Mutations in a minibinder against a TIGR00725 family protein

Target, a TIGR00725 family protein: MRVSVIGGSSIPPDTAAVAEELGIELAERGHTVVCGGLGGVMEAVCRGAREGGDGSETGDEAEPGDGVETIGILPTDRRTDANPHVTTPIATGLGHARNALVVMNGDAAIAVNGGPGTLSEIGLALAHGRPVAGLDTHDVEGVEAVDSPAAAAEYAERAVTETGPGP

Starting design, an 81-residue minibinder: SKAKQDAKIAGMNKAEGEQHLKEFYNAFLLLKFFHDNFPGLNQKVLKAAIRVLLDAVKQTAKDVFGGKPLPMEKEMEKVLQ

The two are predicted to dock like this:
Amino acid sequence: MRVSVIGGSSIPPDTAAVAEELGIELAERGHTVVCGGLGGVMEAVCRGAREGGDGSETGDEAEPGDGVETIGILPTDRRTDANPHVTTPIATGLGHARNALVVMNGDAAIAVNGGPGTLSEIGLALAHGRPVAGLDTHDVEGVEAVDSPAAAAEYAERAVTETGPGP
Amino acid sequence: SKAKQDAKIAGMNKAEGEQHLKEFYNAFLLLKFFHDNFPGLNQKVLKAAIRVLLDAVKQTAKDVFGGKPLPMEKEMEKVLQ
Repeated sequence: MRVSVIGGSSIPPDTAAVAEELGIELAERGHTVVCGGLGGVMEAVCRGAREGGDGSETGDEAEPGDGVETIGILPTDRRTDANPHVTTPIATGLGHARNALVVMNGDAAIAVNGGPGTLSEIGLALAHGRPVAGLDTHDVEGVEAVDSPAAAAEYAERAVTETGPGP
Repeated sequence: SKAKQDAKIAGMNKAEGEQHLKEFYNAFLLLKFFHDNFPGLNQKVLKAAIRVLLDAVKQTAKDVFGGKPLPMEKEMEKVLQ
């Protein structure tokens, strides 16, 4: 499935490590990453998704060293502004408004850390009916707080697969 | 831990506060755009997100700018009415 990963462009090293581990987890599960394509959480998750795909495991259908697809939906009009771990850069020229496209193009969203800009993406994801897991992020009604990248990926899969476990 | 999180917050300076306010305002403008133009979206959720932004703006004003109300607060409050 396609997973929107949202988080700040300027983050501490601990947050970068969490985002990278999330990228590894999503790649191991075969999920496409959708993000804003710039630095911080966006770069760390793309790096994890590309390197977590370990080329030795990909076989003939995939390129050696390729992970899952990483889609970067950029605020600028230049594809070359994407971080080096984006496989599919999309220039929009929409500036901050491109954040709506990031969340609309995922089946679920995972928010990492509580940066100021993350609030709008969480709100837009929930308003568009996307399930949202949170790793050390804002306490917004409807966000599933989780304590690990694996738990985030599991929640995203579960929430998209079913509208509820069936009582 | 909470103590570790509090130390990170306590380190915020004026330049960081101004950057956070800019990001909060941009986030607000985007949420407001969808609130105003897409009545089929969950308006309760959009307003809940705007309220979190408003609370964050008020906290930043207290921590960094002496507690003086910021003009963007009234804009956010108007949407929340």

The binder rests on a largely helical face of the target. On binder helix 2, E23 and F24 lie against target P116, and N26 meets target H96. Binder L30, L31 and F34 cover the surface around target L124. Binder L41, in the following loop, touches target A127 and H128, while V45, L46, V52 and L53 on helix 3 line target L126, A127 and L119. All structures and binding effects here are computed rather than measured. The best design so far serves as the template for each variant.

1. K4R changes a lysine on binder helix 1 that has no stable contact with the target. Introducing it leaves predicted affinity essentially unchanged. The arginine finds no partner either, which probably explains why the two positive side chains are interchangeable here. The template keeps K4.

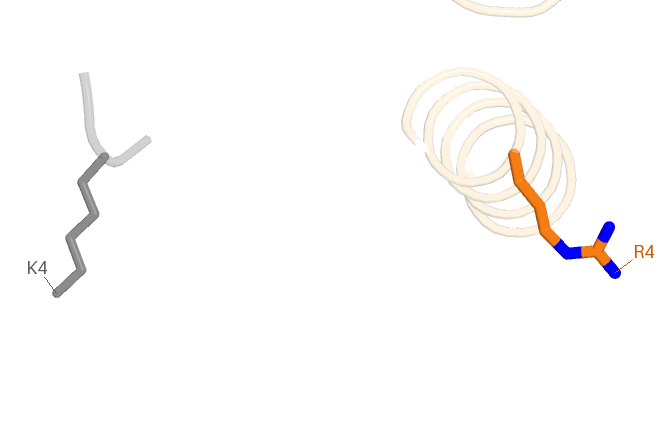
K4R with the old binder overlaid on the new pose, old side chain gray and new orange; target residues, blue in close-ups, are too distant to appear. The close-ups each come from a single predicted structure, whose polar contacts are dashed; a bond that most other predictions lack is treated as absent in the text.

2. L31Y replaces a helix 2 leucine nestled against target S120, G123 and L124. Under this mutation, predicted affinity goes down. The variant cannot be placed reliably on the target, so its contacts are unknown. A plausible reading is that the surface at target G123 accommodates leucine but not a longer, rigid ring with a polar tip. L31 stays.

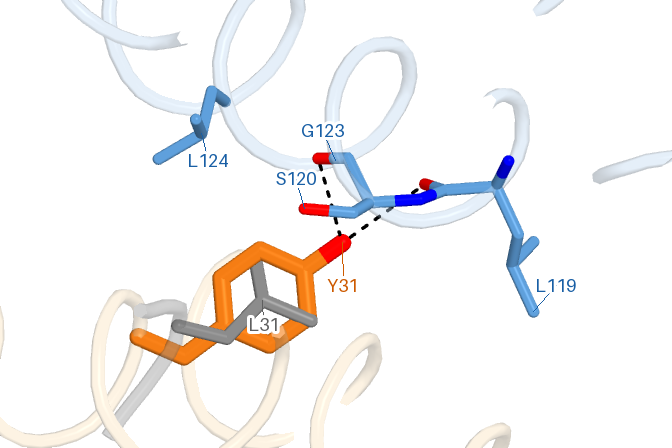
L31Y beside target L119, S120, G123 and L124.

3. A56Q lengthens a helix 3 alanine that makes no lasting target contact. According to the prediction, this variant binds far better than the template. Q56 hydrogen-bonds to target H138, and binder K4 now forms a salt bridge with target D136. Glutamine seems to carry its amide across a gap that alanine cannot span, perhaps steadying the binder against this target loop. A56Q enters the template.

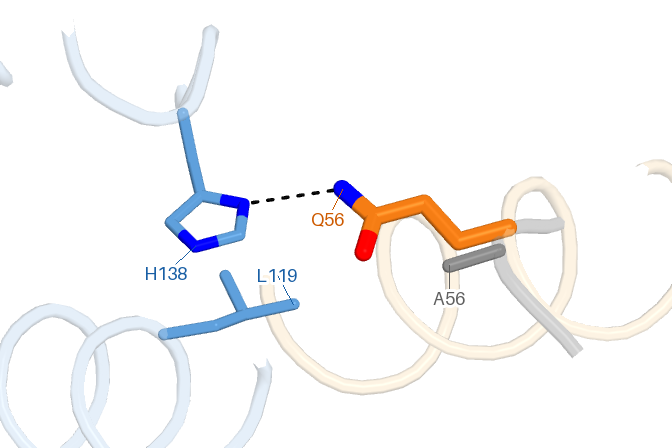
A56Q beside target L119 and H138.

4. Q56T puts threonine in place of the glutamine bonded to target H138. With it included, the binder is expected to fall far short of the template. T56 has no persistent target contact, and binder H20 loses touch with target P116. Threonine can form hydrogen bonds, but its hydroxyl probably sits too close to the backbone to reach the histidine. Q56 stays.

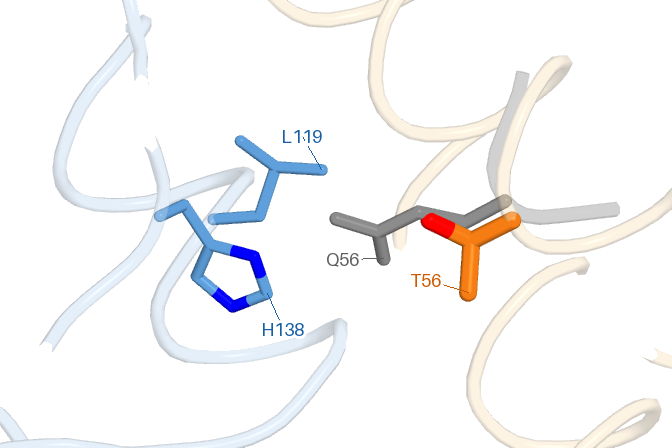
Q56T with target L119 and H138.

5. L41A trims the binder loop leucine that lies against target A127 and H128. In predicted binding, the variant is about unchanged. A41 touches the same residues, while binder F38 gains contact with target H128 and binder N42 with target A127. The leucine's bulk appears dispensable, possibly because its neighbours compensate. The template keeps L41.

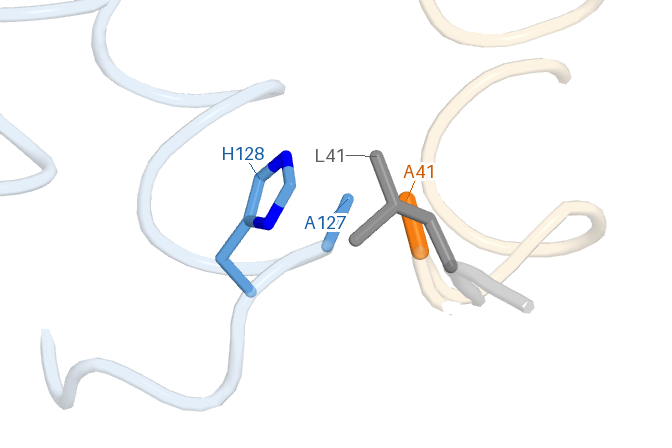
L41A beside target A127 and H128.

6. Q5N shortens a helix 1 glutamine that grazes target G114, T137 and H138. Introducing it lowers predicted affinity. N5 holds no stable contact, binder K4 parts from target D136, and binder H20 from target P116. The longer side chain may help seat the binder, though its own faint contacts do not fully explain the drop. Q5 stays.

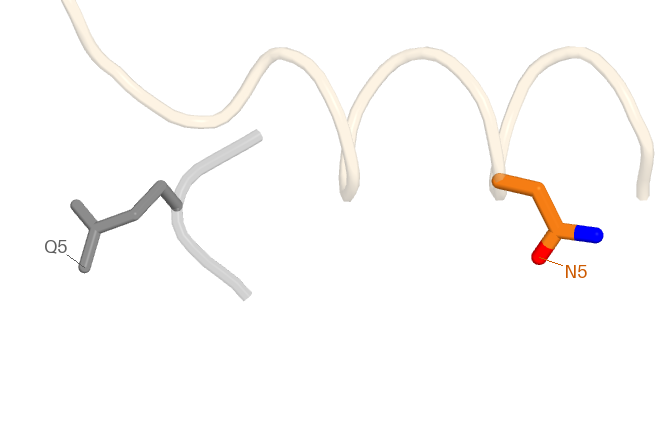
Q5N with the old binder overlaid on the new pose and no target residue near enough to draw.

7. K2Q and V52L come together: K2 on helix 1 brushes target D139, and V52 on helix 3 rests on target L119. Under the pair, modelled affinity goes down sharply. Q2 has no lasting contact, while L52 touches target V140 as well as L119. Binder K4 and H20 lose target D136 and P116, respectively. Removing a positive charge near an acidic loop could be responsible, as could crowding by the larger leucine, but the effects cannot be separated. Neither mutation is kept.

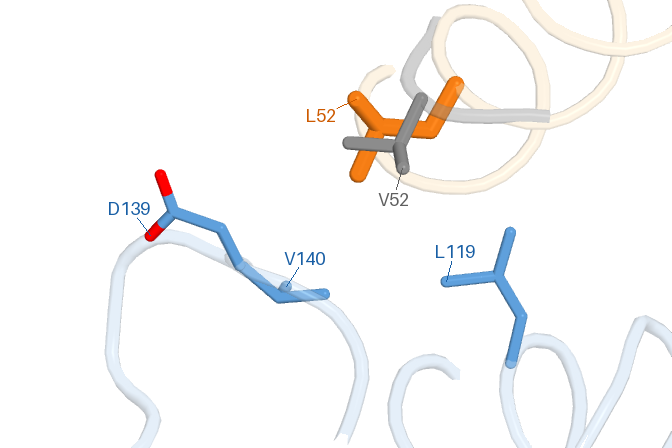
V52L beside target L119, D139 and V140.

8. Q56L exchanges the amide bonded to target H138 for a hydrocarbon side chain of similar size. The prediction has this variant binding far worse than the template. L56 only skims target L119 and H138, and packing is lost between binder K4 and target D136, and between binder H20 and target P116. Size without a hydrogen-bonding group appears insufficient. Q56 stays.

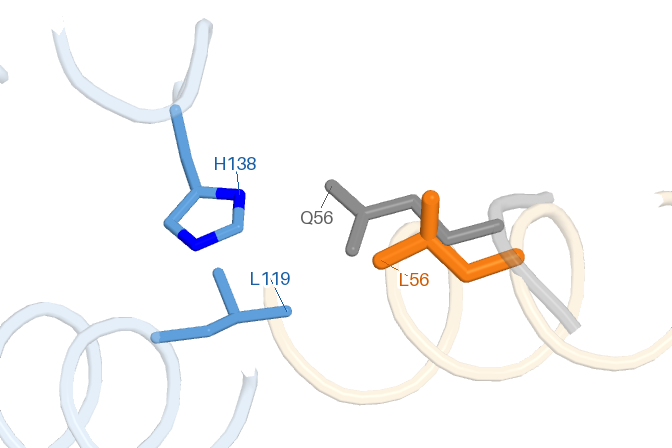
Q56L with target L119 and H138.

9. L41H places a polar ring where the loop leucine meets target A127 and H128. As long as it is included, the binder is expected to underperform the template. H41 keeps both contacts and adds a hydrogen bond to target H128, but binder V45 loses the contact it has with target A127 in the template. Since alanine is tolerated here, the cost probably comes from fitting or partly burying the ring rather than from losing leucine. L41 stays.

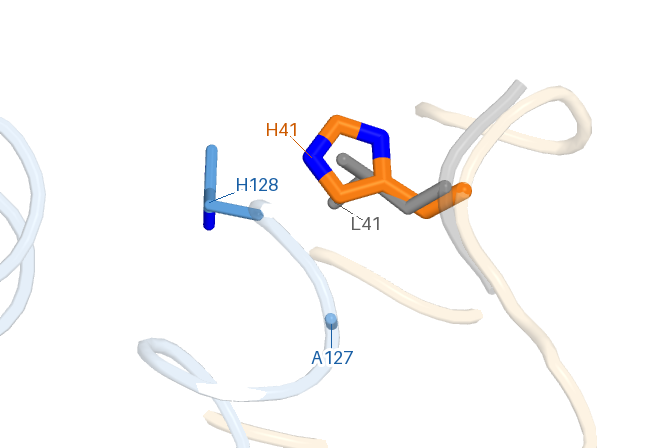
L41H with target A127 and H128.

10. Q56I substitutes a beta-branched, nonpolar residue for the glutamine that reaches target H138. Binding-wise, the variant is predicted to be severely impaired. I56 makes only glancing contact with that histidine, while binder H20 loses target P116 and binder V45 loses target A127. Together with alanine, threonine and leucine, this suggests that position 56 needs both reach and a polar tip. Q56 stays.

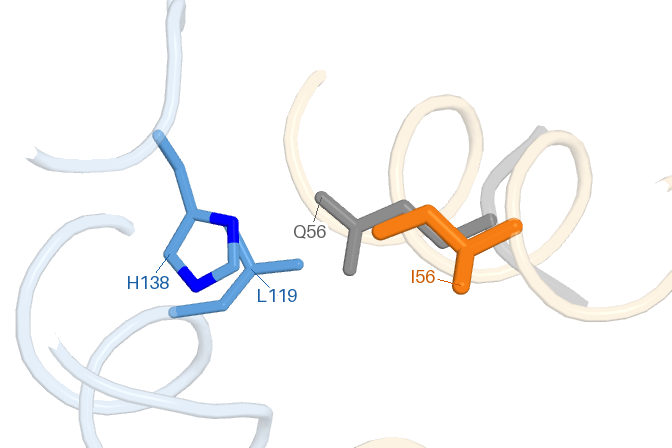
Q56I beside target L119 and H138.

11. F24L replaces the helix 2 phenylalanine lying on target P116. Introducing it increases predicted affinity. L24 lies on the same proline and no other contact changes, so the contacts do not explain the gain. The smaller side chain may simply fit more comfortably. F24L joins A56Q in the template.

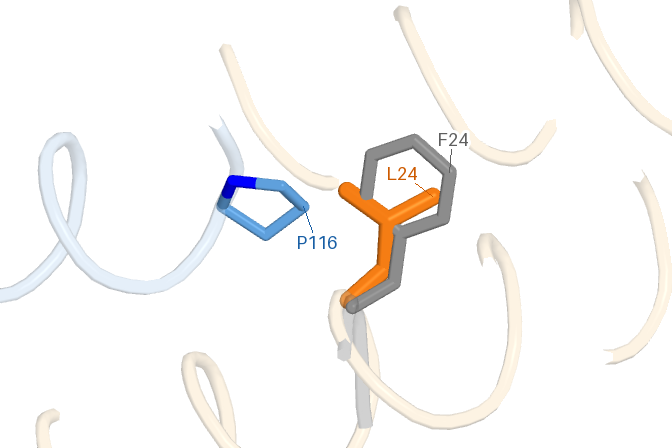
F24L beside target P116.

12. L46P changes a helix 3 leucine that sits against target A127. Under this mutation, computed affinity falls steeply. P46 still touches that alanine and binder V52 gains target V140, but binder N26 no longer rests on target H96. Proline lacks a backbone amide hydrogen and offers less nonpolar bulk, so it may distort the helix or loosen the binder's packing. L46 stays.

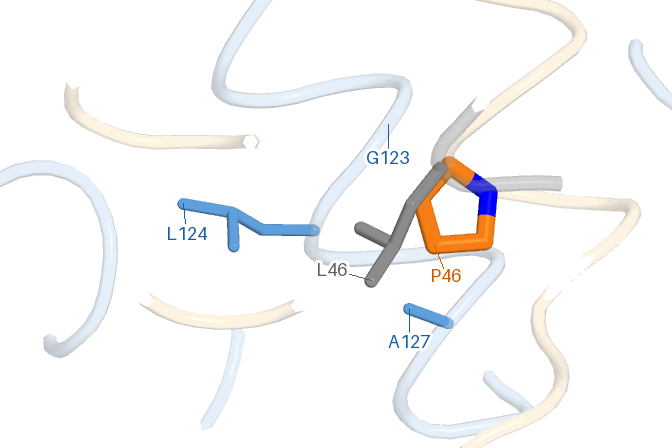
L46P with target G123, L124 and A127.

13. N42W enlarges a binder loop asparagine that lightly touches target A127. According to the prediction, the variant binds worse than the template. W42 lies against target A127 and forms a backbone-to-backbone hydrogen bond with it. Binder L30 gains target A97, while binder V45 loses target A127. The backbone bond needs no particular side chain, and the bulky indole may disturb the start of helix 3. N42 stays.

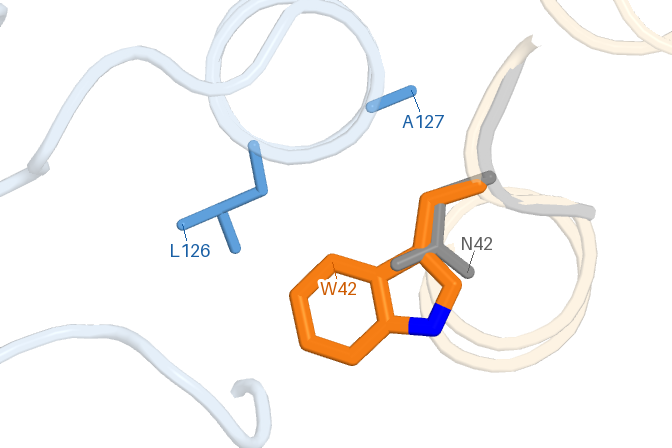
N42W beside target L126 and A127.

14. K4H replaces the helix 1 lysine that forms a salt bridge with target D136. With it included, the binder is expected to track the template closely. H4 only grazes the aspartate, and binder L30 gains contact with target A97. The salt bridge apparently contributes little, as is common for charge pairs exposed to water. The template keeps K4.

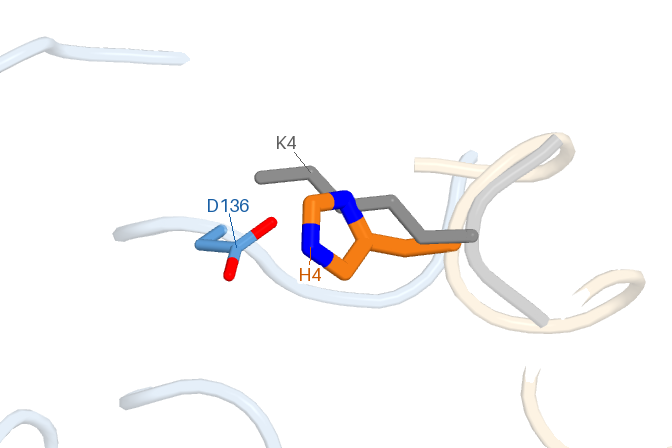
K4H beside target D136.

15. N26D and V45A come together: N26 on helix 2 rests on target H96, and V45 on helix 3 touches target G123, L126 and A127. In predicted binding, the variant is greatly improved. D26 remains on target H96, and A45 retains target L126 and A127. Binder N42 settles against target A127 with a backbone-to-backbone hydrogen bond, and binder L30 gains target A97. A negative charge may suit the histidine, and the smaller alanine may let the binder loop draw closer, but neither mutation is tested alone. Both are carried forward.

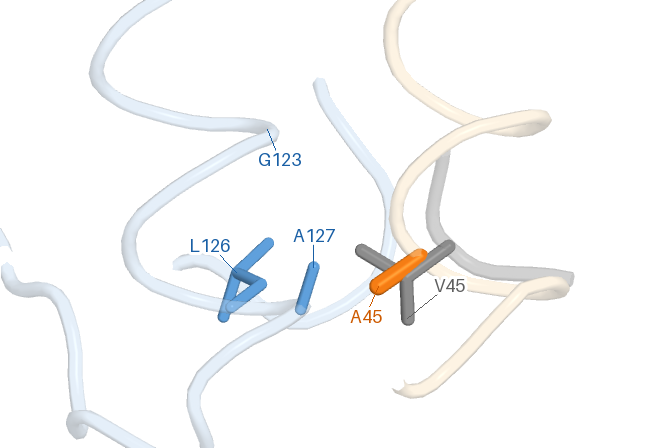
V45A with target G123, L126 and A127.

The best design overall is variant 15, which carries F24L, N26D, V45A and A56Q. It is predicted to bind far better than the starting design, and its interface is modelled with confidence.

Final sequence: SKAKQDAKIAGMNKAEGEQHLKELYDAFLLLKFFHDNFPGLNQKALKAAIRVLLDQVKQTAKDVFGGKPLPMEKEMEKVLQ

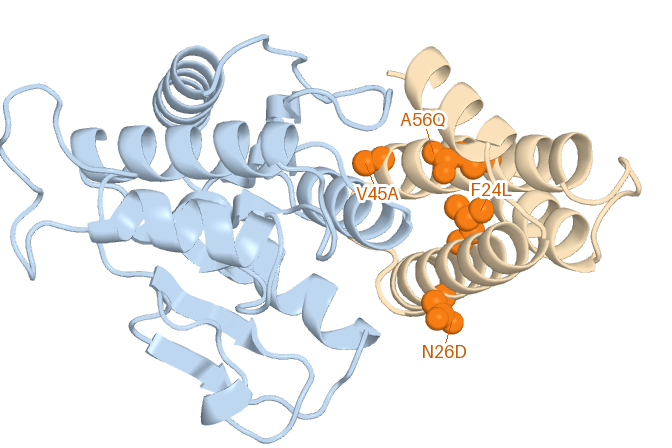
The whole final complex, with the target pale blue, the binder pale orange and the side chains that differ from the start as orange spheres.

For this target, the predictions favor a nonpolar binder face with well-placed polar residues around it. Binder L30, L31 and F34 cover the region around target L124, L46 meets target A127, and V52 and L53 meet target L119. Of these, only L31 and L46 are probed individually, and both do better as leucine than as the replacement tried. The clearest preference is for glutamine at binder position 56, which is long and polar enough to hydrogen-bond to target H138. Leucine is favored over phenylalanine at binder position 24, against target P116. Binder D26 and A45 are favored as a pair, facing target H96 and A127, respectively, and glutamine is preferred to asparagine at binder position 5. Binder position 4 is permissive, and position 41 accepts leucine or alanine.

On the binder, the predictions argue against short or nonpolar side chains at 56, tyrosine at 31, histidine at 41, tryptophan at 42, proline at 46, and K2Q combined with V52L. In the binder loop facing target A127 and H128, they favor modest side chains over rings, even when the ring-bearing variant adds a hydrogen bond.